# Fitting a nanobody to the Sm domain of yeast LSM12

This site posed a problem of mixed chemistry: leucine and phenylalanine side chains that favor burial lay beside lysines, asparagines and backbone groups that need water or a polar partner. The target was the Sm domain of Protein LSM12 from Saccharomyces cerevisiae, and the binder was a 123-residue nanobody (VHH). All structures and binding effects here were computed, and none was measured.

Target sequence: MSVSLEQTLGFRIKVTNVLDVVTEGRLYSFNSSNNTLTIQTTKKNQSPQNFKVIKCTFIKHLEVIGDK

Starting binder: QVQLQESGGGLVQAGGSLRLSCTTSGRTSGVFAISWFRQAPGEEREFVGAISWSGDDTYYADSVKGRFTISRDNAKNTFYLQMNSLKTEDTAVYYCAALAFDASGRPRFIRYWGQGTQVTVSS

A model of the two together, with the target as the first chain:
Amino acid sequence: MSVSLEQTLGFRIKVTNVLDVVTEGRLYSFNSSNNTLTIQTTKKNQSPQNFKVIKCTFIKHLEVIGDK
Amino acid sequence: QVQLQESGGGLVQAGGSLRLSCTTSGRTSGVFAISWFRQAPGEEREFVGAISWSGDDTYYADSVKGRFTISRDNAKNTFYLQMNSLKTEDTAVYYCAALAFDASGRPRFIRYWGQGTQVTVSS
Repeated sequence: MSVSLEQTLGFRIKVTNVLDVVTEGRLYSFNSSNNTLTIQTTKKNQSPQNFKVIKCTFIKHLEVIGDK
Repeated sequence: QVQLQESGGGLVQAGGSLRLSCTTSGRTSGVFAISWFRQAPGEEREFVGAISWSGDDTYYADSVKGRFTISRDNAKNTFYLQMNSLKTEDTAVYYCAALAFDASGRPRFIRYWGQGTQVTVSS
């Protein structure tokens, strides 16, 4: 049985990287081929939309901070 | 719940090498990264490096890059930290940690820690 990050897609998350830089936003996608998370850092109704891509091995801490 | 057990720590002279092991047991579903941290007395835990659960991607702190290597064994239940060219400033308790996703209830990310293994590098 595989566990999927798909169930956290759309949740607001807080990522602390190994340099202690914090990124907050909505988990937009997880790419298992290259082990990256894509975080939507802008609000849903914002234009333009901004995204940040973070490698899983660069992550120090992760937490869910809000609902979809 | 994944459990982590570090081993392989000890006393080594500067310039020497040591290999630490992190043996995983229990439920590993949802684990996506294994990391190594270290903590010297009076200091906060410092990130050392990480490997993806699959074993195909690694990242290292600048202070250890080129000297330390993280790998996963063929049985896929043990991760290694190979430490070469050791320096006295590498003296610390070394911890492995698993970063996992858990969706059994409300979705969450959890970090699991081992108990640590002491590495002492003498000059």

Numbering is sequential along each chain and does not follow an antibody scheme. Every change was made to the binder, on the running best at the time.

## CDR3 along the target's H61 strand

Trial 1 made R111->H in CDR3, where the arginine had rested against target H61 and hydrogen-bonded to it and to the target's K60 backbone. What the change produced was tighter predicted binding, so it became the running best. The histidine kept both interactions with target H61, gained contact with target L62, and moved the backbone hydrogen bond from K60 to L62. A compact ring with polar nitrogens probably suited this strand better than a long, flexible arginine.

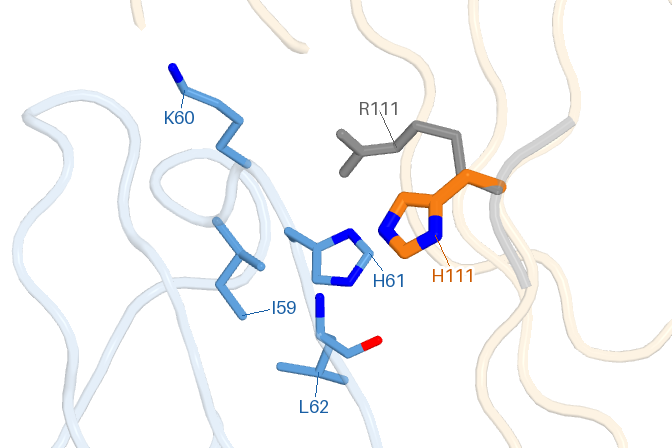
R111->H beside target I59, K60, H61 and L62, with the old side chain gray, the new one orange and target residues blue. Only one of the repeated predictions is pictured each time, with dashes for its possible hydrogen bonds; the text goes by what most predictions agree on, which may be fewer bonds.

Trial 2 made F109->V in CDR3, replacing a ring that lay across target L5, L62, E63 and V64. The effect on predicted binding, judged against the running best, was a large reduction. Valine reached only target L62, and binder S52 and D57 lost their contacts with target N35. With the loop as it stood, the ring may have helped seat the whole binder. The change was dropped.

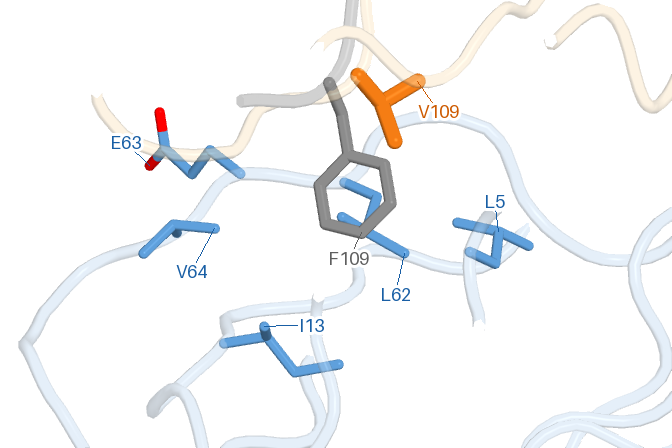
F109->V with target L5, I13, L62, E63 and V64.

## CDR2 around target T57

Trial 3 made T58->L at a CDR2 position that only grazed target T57. The variant's modelled engagement with the target faded, and it was set aside. Leucine stayed just as peripheral, while binder D57 lost its hydrogen bond to target N35 and CDR3 lost contacts with target Q7 and T8. Other contacts appeared, including binder R27 with target M1. Nothing at the changed position itself explained the result.

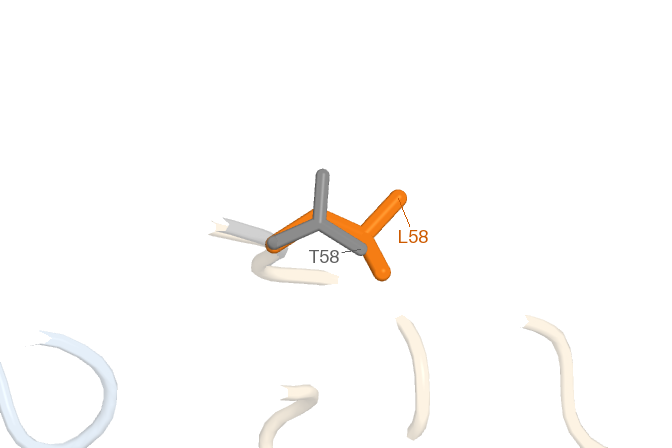
T58->L, with no target residue near enough to be drawn.

Trial 4 combined A50->S and Y59->F in CDR2. The alanine had touched target T57, and the tyrosine had covered target V18, T57 and F58. The variant was predicted to be about as good a binder as the running best, which stayed in place. Serine added a hydrogen bond to the target's T57 backbone, and phenylalanine covered the same patch as tyrosine, but binder H111 lost its bond to target L62. The ring at binder position 59 seemed more important than its hydroxyl, although the changes could have offset each other.

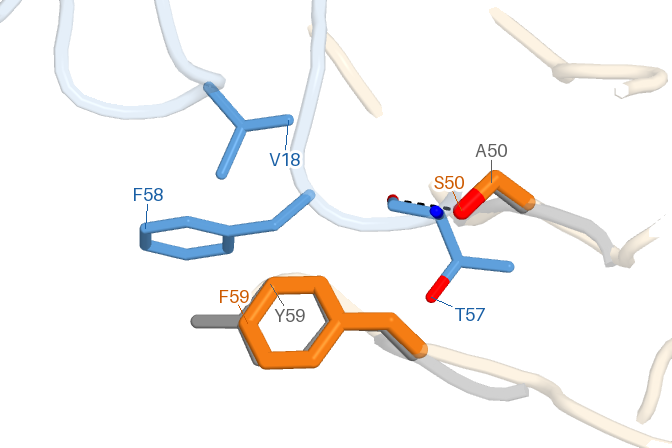
A50->S and Y59->F with target V18, T57 and F58.

## The H61 contact and CDR1

Trial 5 made H111->A, replacing the CDR3 histidine that contacted and hydrogen-bonded to target H61 and L62. Carrying this change, the nanobody was predicted to be a far weaker binder than the running best. No reliable binding arrangement emerged, so there were no new contacts to interpret. A methyl group presumably could replace neither the ring's surface nor its hydrogen bonding.

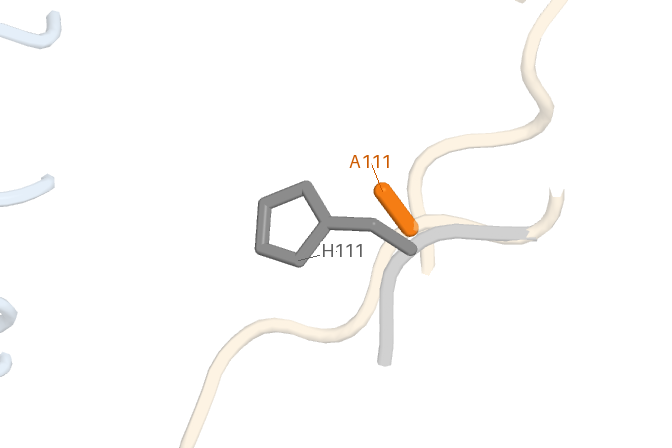
H111->A, with the old binder overlaid on the new pose and no target residue close enough to draw.

Trial 6 paired A33->I in CDR1 with H111->A. The alanine had only brushed target C56, while the histidine had engaged target H61 and L62. Judged against the running best, the variant's predicted hold was looser, and neither change was kept. Binder A111 made no lasting contact, but I33 settled against target C56 and T57. The loss was smaller than with H111->A alone, suggesting that extra hydrophobic surface at position 33 partly compensated.

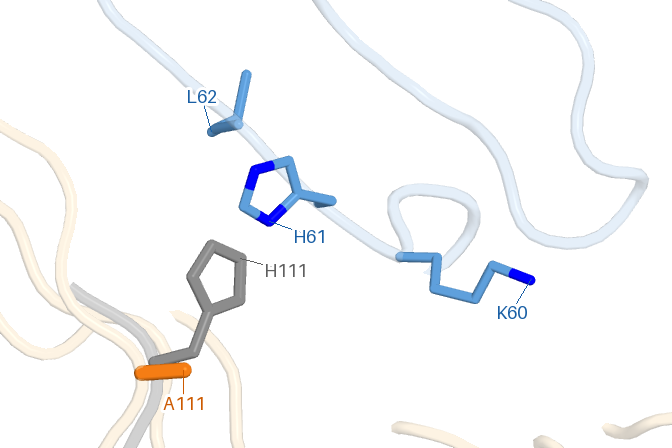
H111->A with target K60, H61 and L62.

## CDR3 near the target's N-terminus

Trial 7 made A103->S in CDR3, where alanine had leaned on target Q7. What this produced was essentially unaltered predicted binding, and the running best stood. Serine hydrogen-bonded to target Q7, while binder D57 lost its bond to target N35. A new hydrogen bond often gains little because both partners must give up water, which may have applied here.

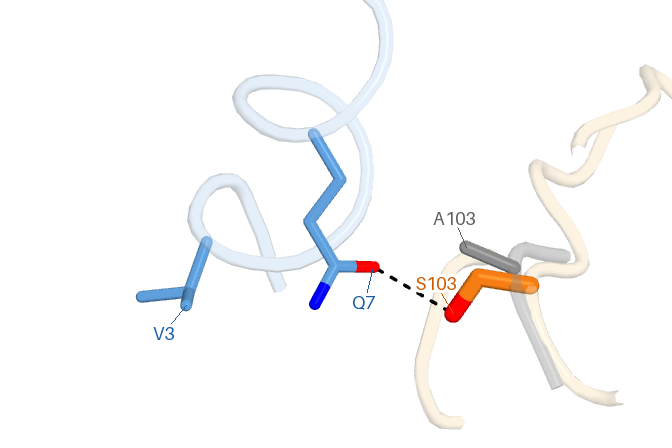
A103->S with target V3 and Q7.

Trial 8 made D102->Y at a CDR3 position with no persistent target contact. The computed effect on binding was roughly neutral, so aspartate stayed. Tyrosine reached target S2, and binder S29 and S54 gained hydrogen bonds to target S2 and N35 respectively, while binder A103 left target Q7. Contacts with a chain end, which is often mobile, were probably worth little.

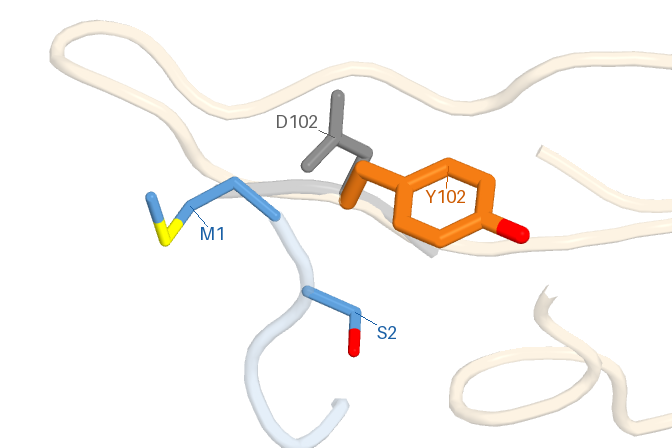
D102->Y with target M1 and S2.

## Packing against target I59, L5 and T57

Trial 9 made L99->M in CDR3, where leucine had nestled against target I59 and L62. The variant's modelled engagement faded slightly, and leucine was retained. Methionine kept target I59 but missed L62, and binder H111 lost its hydrogen bond to that residue's backbone. The flexible, unbranched chain seemed a passable but imperfect match for leucine's shape.

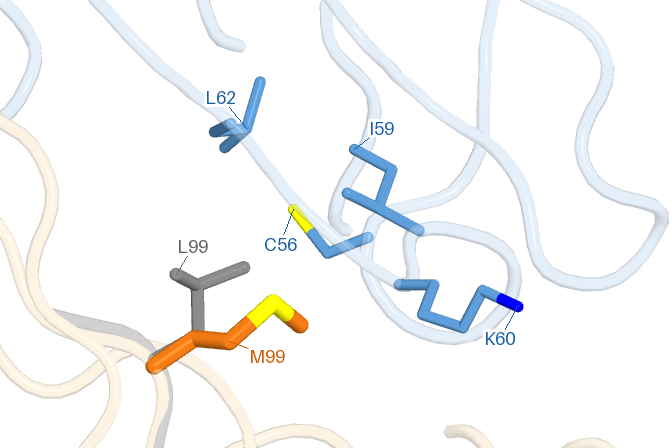
L99->M with target C56, I59, K60 and L62.

Trial 10 combined F101->E and S104->I in CDR3. The phenylalanine had covered target V3, S4, L5 and T8, whereas the serine had no stable partner. The variant was predicted to be a far worse binder than the running best, and its placement on the target was uncertain. Putting a carboxylate where a ring had covered nonpolar surface was the likelier cause, but neither change was tried alone.

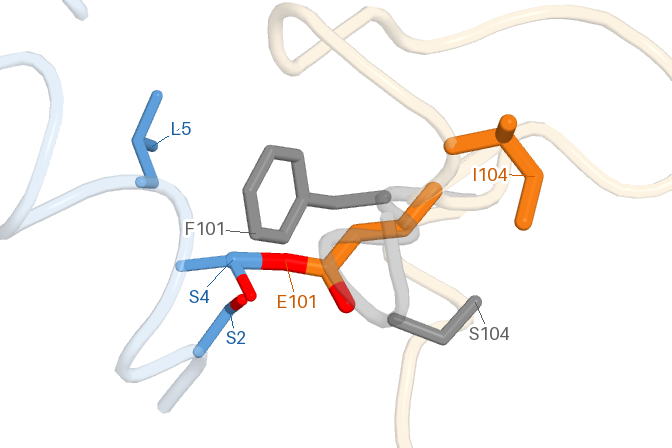
F101->E and S104->I with target S2, S4 and L5, the old binder overlaid on the new pose.

Trial 11 made L99->V, again replacing the leucine against target I59 and L62. Carrying valine, the nanobody was expected to bind far more weakly than the running best, and no trustworthy complex was obtained. Set beside the mild cost of methionine, this suggested that position 99 needed reach as well as hydrophobicity. Valine is shorter and branches right next to the backbone.

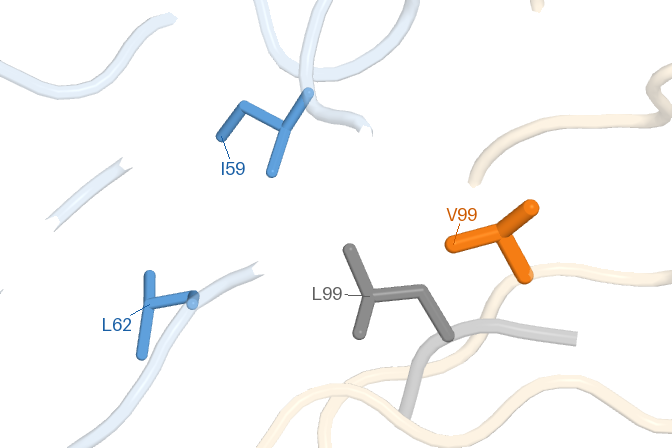
L99->V with target I59 and L62.

Trial 12 made A50->M in CDR2, where the methyl group had met target T57. Judged against the running best, the predicted hold was far looser, and the change was discarded. The binder found no dependable pose. Since serine had been accommodated here in trial 4, the likely problem was too little room for a long side chain.

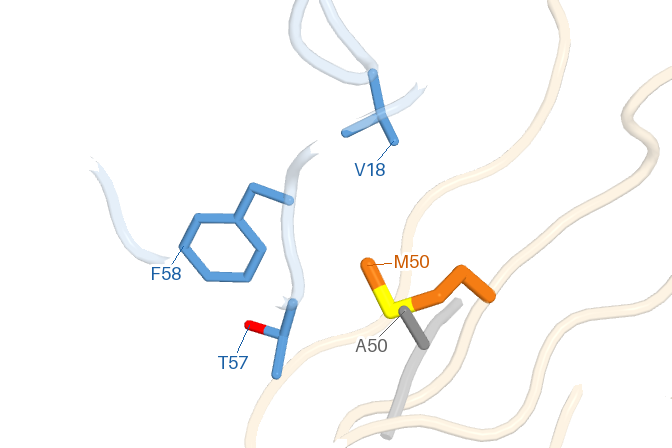
A50->M with target V18, T57 and F58.

## The middle of CDR3 and its flanks

Trial 13 combined G105->P and F109->V in CDR3. The glycine had made no regular target contact, and the phenylalanine had spanned target L5, L62, E63 and V64. What the pair produced was far tighter predicted binding, and both changes joined H111 in the running best.

Proline made no regular contact either, and valine touched only target L62. The gains lay elsewhere: binder F32 met target F30, binder A33 met target C56, and binder S54 hydrogen-bonded to target N35, although binder L99 lost target L62. Because F109->V alone had been strongly unfavorable, proline made the difference in the valine background. It may have restricted the loop to a shape that seated CDR1 and CDR2 better. Proline was never tried with F109, so whether valine helped or was merely tolerated remained open.

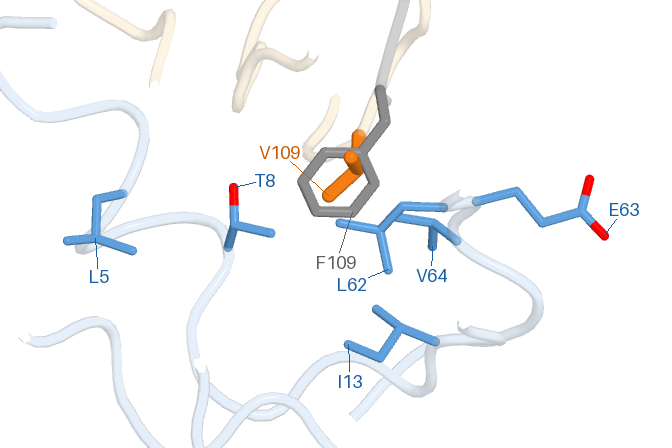
F109->V with target L5, T8, I13, L62, E63 and V64.

Trial 14 made A103->N, replacing the CDR3 alanine that now sat against target S4 and Q7. Modelled engagement faded sharply relative to the new running best, so alanine stayed. Asparagine hydrogen-bonded to the backbone of target Q7 and L9, but binder F101 lost target S4 and L5. The larger polar side chain probably made its bonds at the price of pulling that nearby ring off part of the helix.

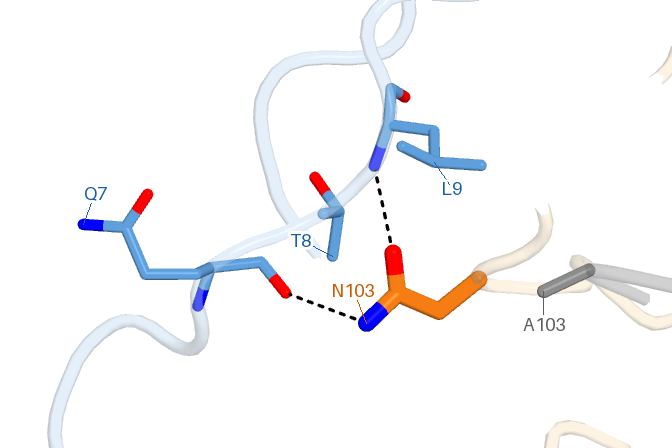
A103->N with target Q7, T8 and L9, the old binder overlaid on the new pose.

Trial 15 combined A103->S and H111->A in CDR3. The alanine had touched target S4 and Q7, and the histidine had rested on and hydrogen-bonded to target H61. The variant was predicted to be a far worse binder than the running best, with no convincing pose. Losing histidine was the probable cause, since in the earlier background H111->A alone had behaved this way and A103->S alone had been neutral.

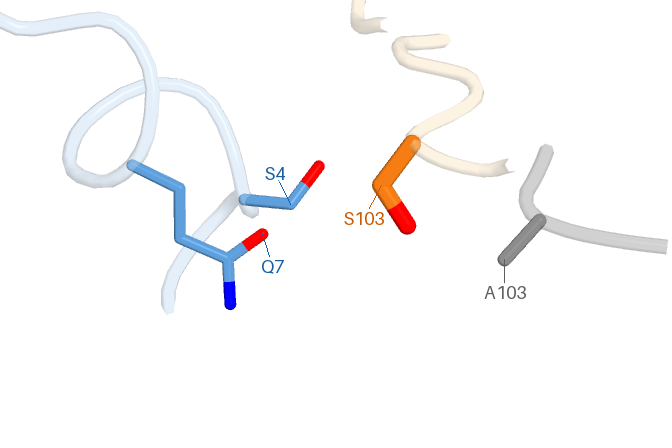
A103->S with target S4 and Q7, the old binder overlaid on the new pose.

## CDR1 around target F30 and C56

Trial 16 paired F32->Q in CDR1 with A103->S in CDR3. The ring had contacted target F30 and C56, and the alanine target S4 and Q7. Carrying both changes, the nanobody was computed to be a far weaker binder than the running best. It shifted on the target, with glutamine touching target L5 and serine finding no steady partner, and contacts with target C56, K60 and N35 were lost. A polar amide probably suited the nonpolar patch poorly, though the serine's share was not isolated in this background.

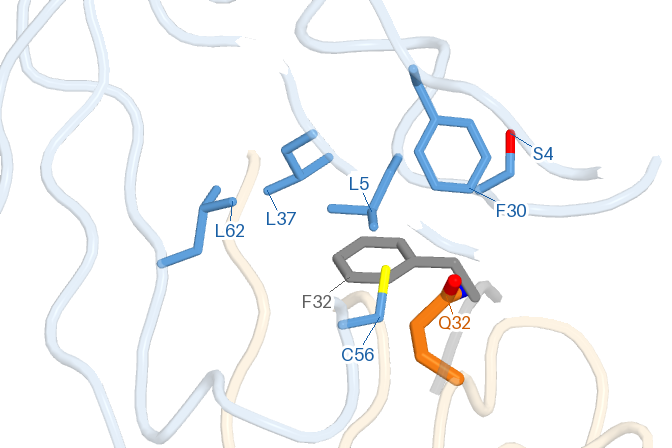
F32->Q with target S4, L5, F30, L37, C56 and L62.

Trial 17 combined F32->V in CDR1 with I51->Q in CDR2. The phenylalanine had lain against target F30 and C56, while the isoleucine had only skimmed target T57. Judged against the running best, the predicted hold was far looser, and neither change survived. Both new residues kept the old partners, so the local contacts offered no clear explanation. Among shifts elsewhere, binder Y59 lost target T57 and binder D56 lost its bond to target N35. Valine may have underfilled the ring's space, or glutamine may have disturbed the packing beneath CDR2.

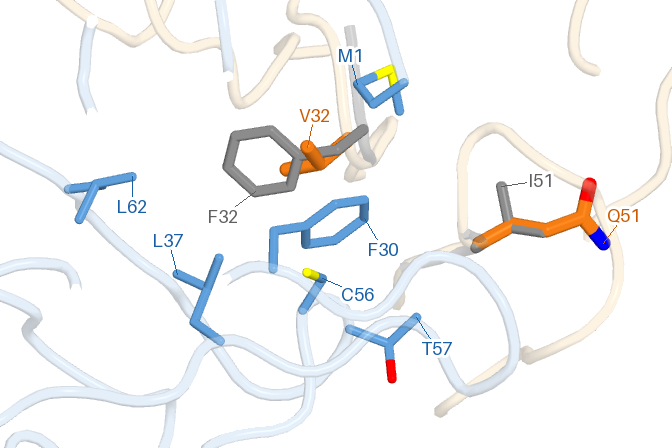
F32->V and I51->Q with target M1, F30, L37, C56, T57 and L62.

Trial 18 made A33->V in CDR1, where alanine had contacted target C56. What the change produced was tighter predicted binding, and it was kept. Valine touched both target C56 and T57, as isoleucine had in trial 6. Filling this space with a branched nonpolar group apparently outweighed the losses elsewhere, which included binder D56's bond to target N35 and binder L99's contact with target I59.

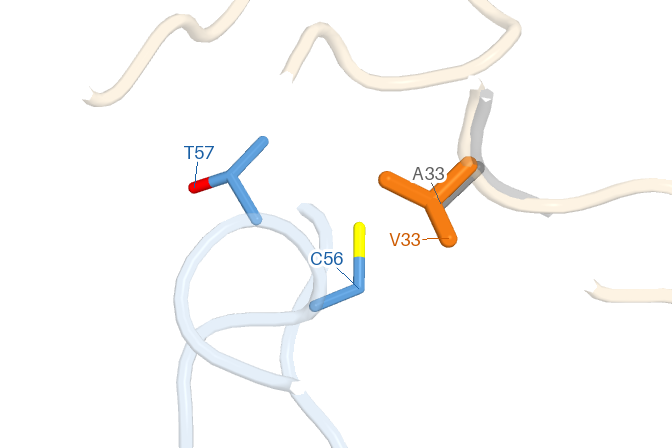
A33->V with target C56 and T57.

## The whole interface

The best design overall carried A33->V, G105->P, F109->V and R111->H. It was predicted to bind far better than the starting nanobody, and its interface was modelled with confidence.

Final binder: QVQLQESGGGLVQAGGSLRLSCTTSGRTSGVFVISWFRQAPGEEREFVGAISWSGDDTYYADSVKGRFTISRDNAKNTFYLQMNSLKTEDTAVYYCAALAFDASPRPRVIHYWGQGTQVTVSS

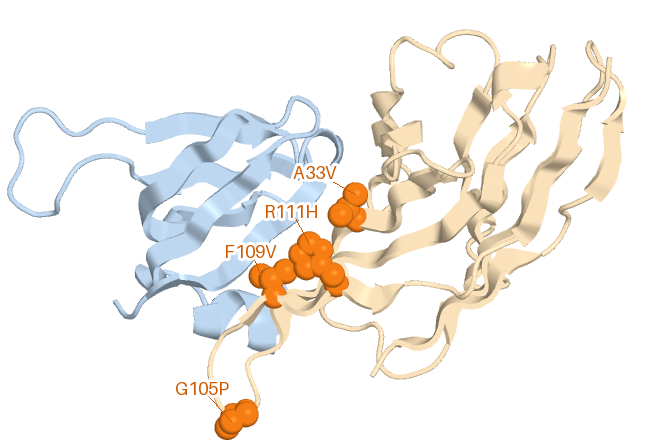
The final complex, with the target pale blue, the binder pale orange and the side chains that differ from the start as orange spheres.

The predictions favored nonpolar packing bordered by polar contacts. In CDR1, that meant an aromatic at binder position 32 against target F30, C56 and L62, and a branched hydrophobe at 33 against target C56 and T57. In CDR2, they favored a small residue at 50 and a ring at 59 over target V18, T57 and F58. In CDR3, they favored phenylalanine at 101 and a small residue at 103 along the target's first helix, leucine's reach at 99, and histidine at 111 beside target H61. Valine at 109 was favored only with proline at 105. Salt bridges from binder D57 to target K55 and from binder R106 to target D67 were present at both start and finish, but were never tested directly.

The predictions argued against a long side chain at binder position 50, leucine at 58, valine at 99, asparagine at 103 and alanine at 111. Paired changes also suggested keeping the rings at 32 and 101. An added hydrogen bond was no guarantee of better predicted binding, and the favored designs were those in which a change suited the seating of all three loops.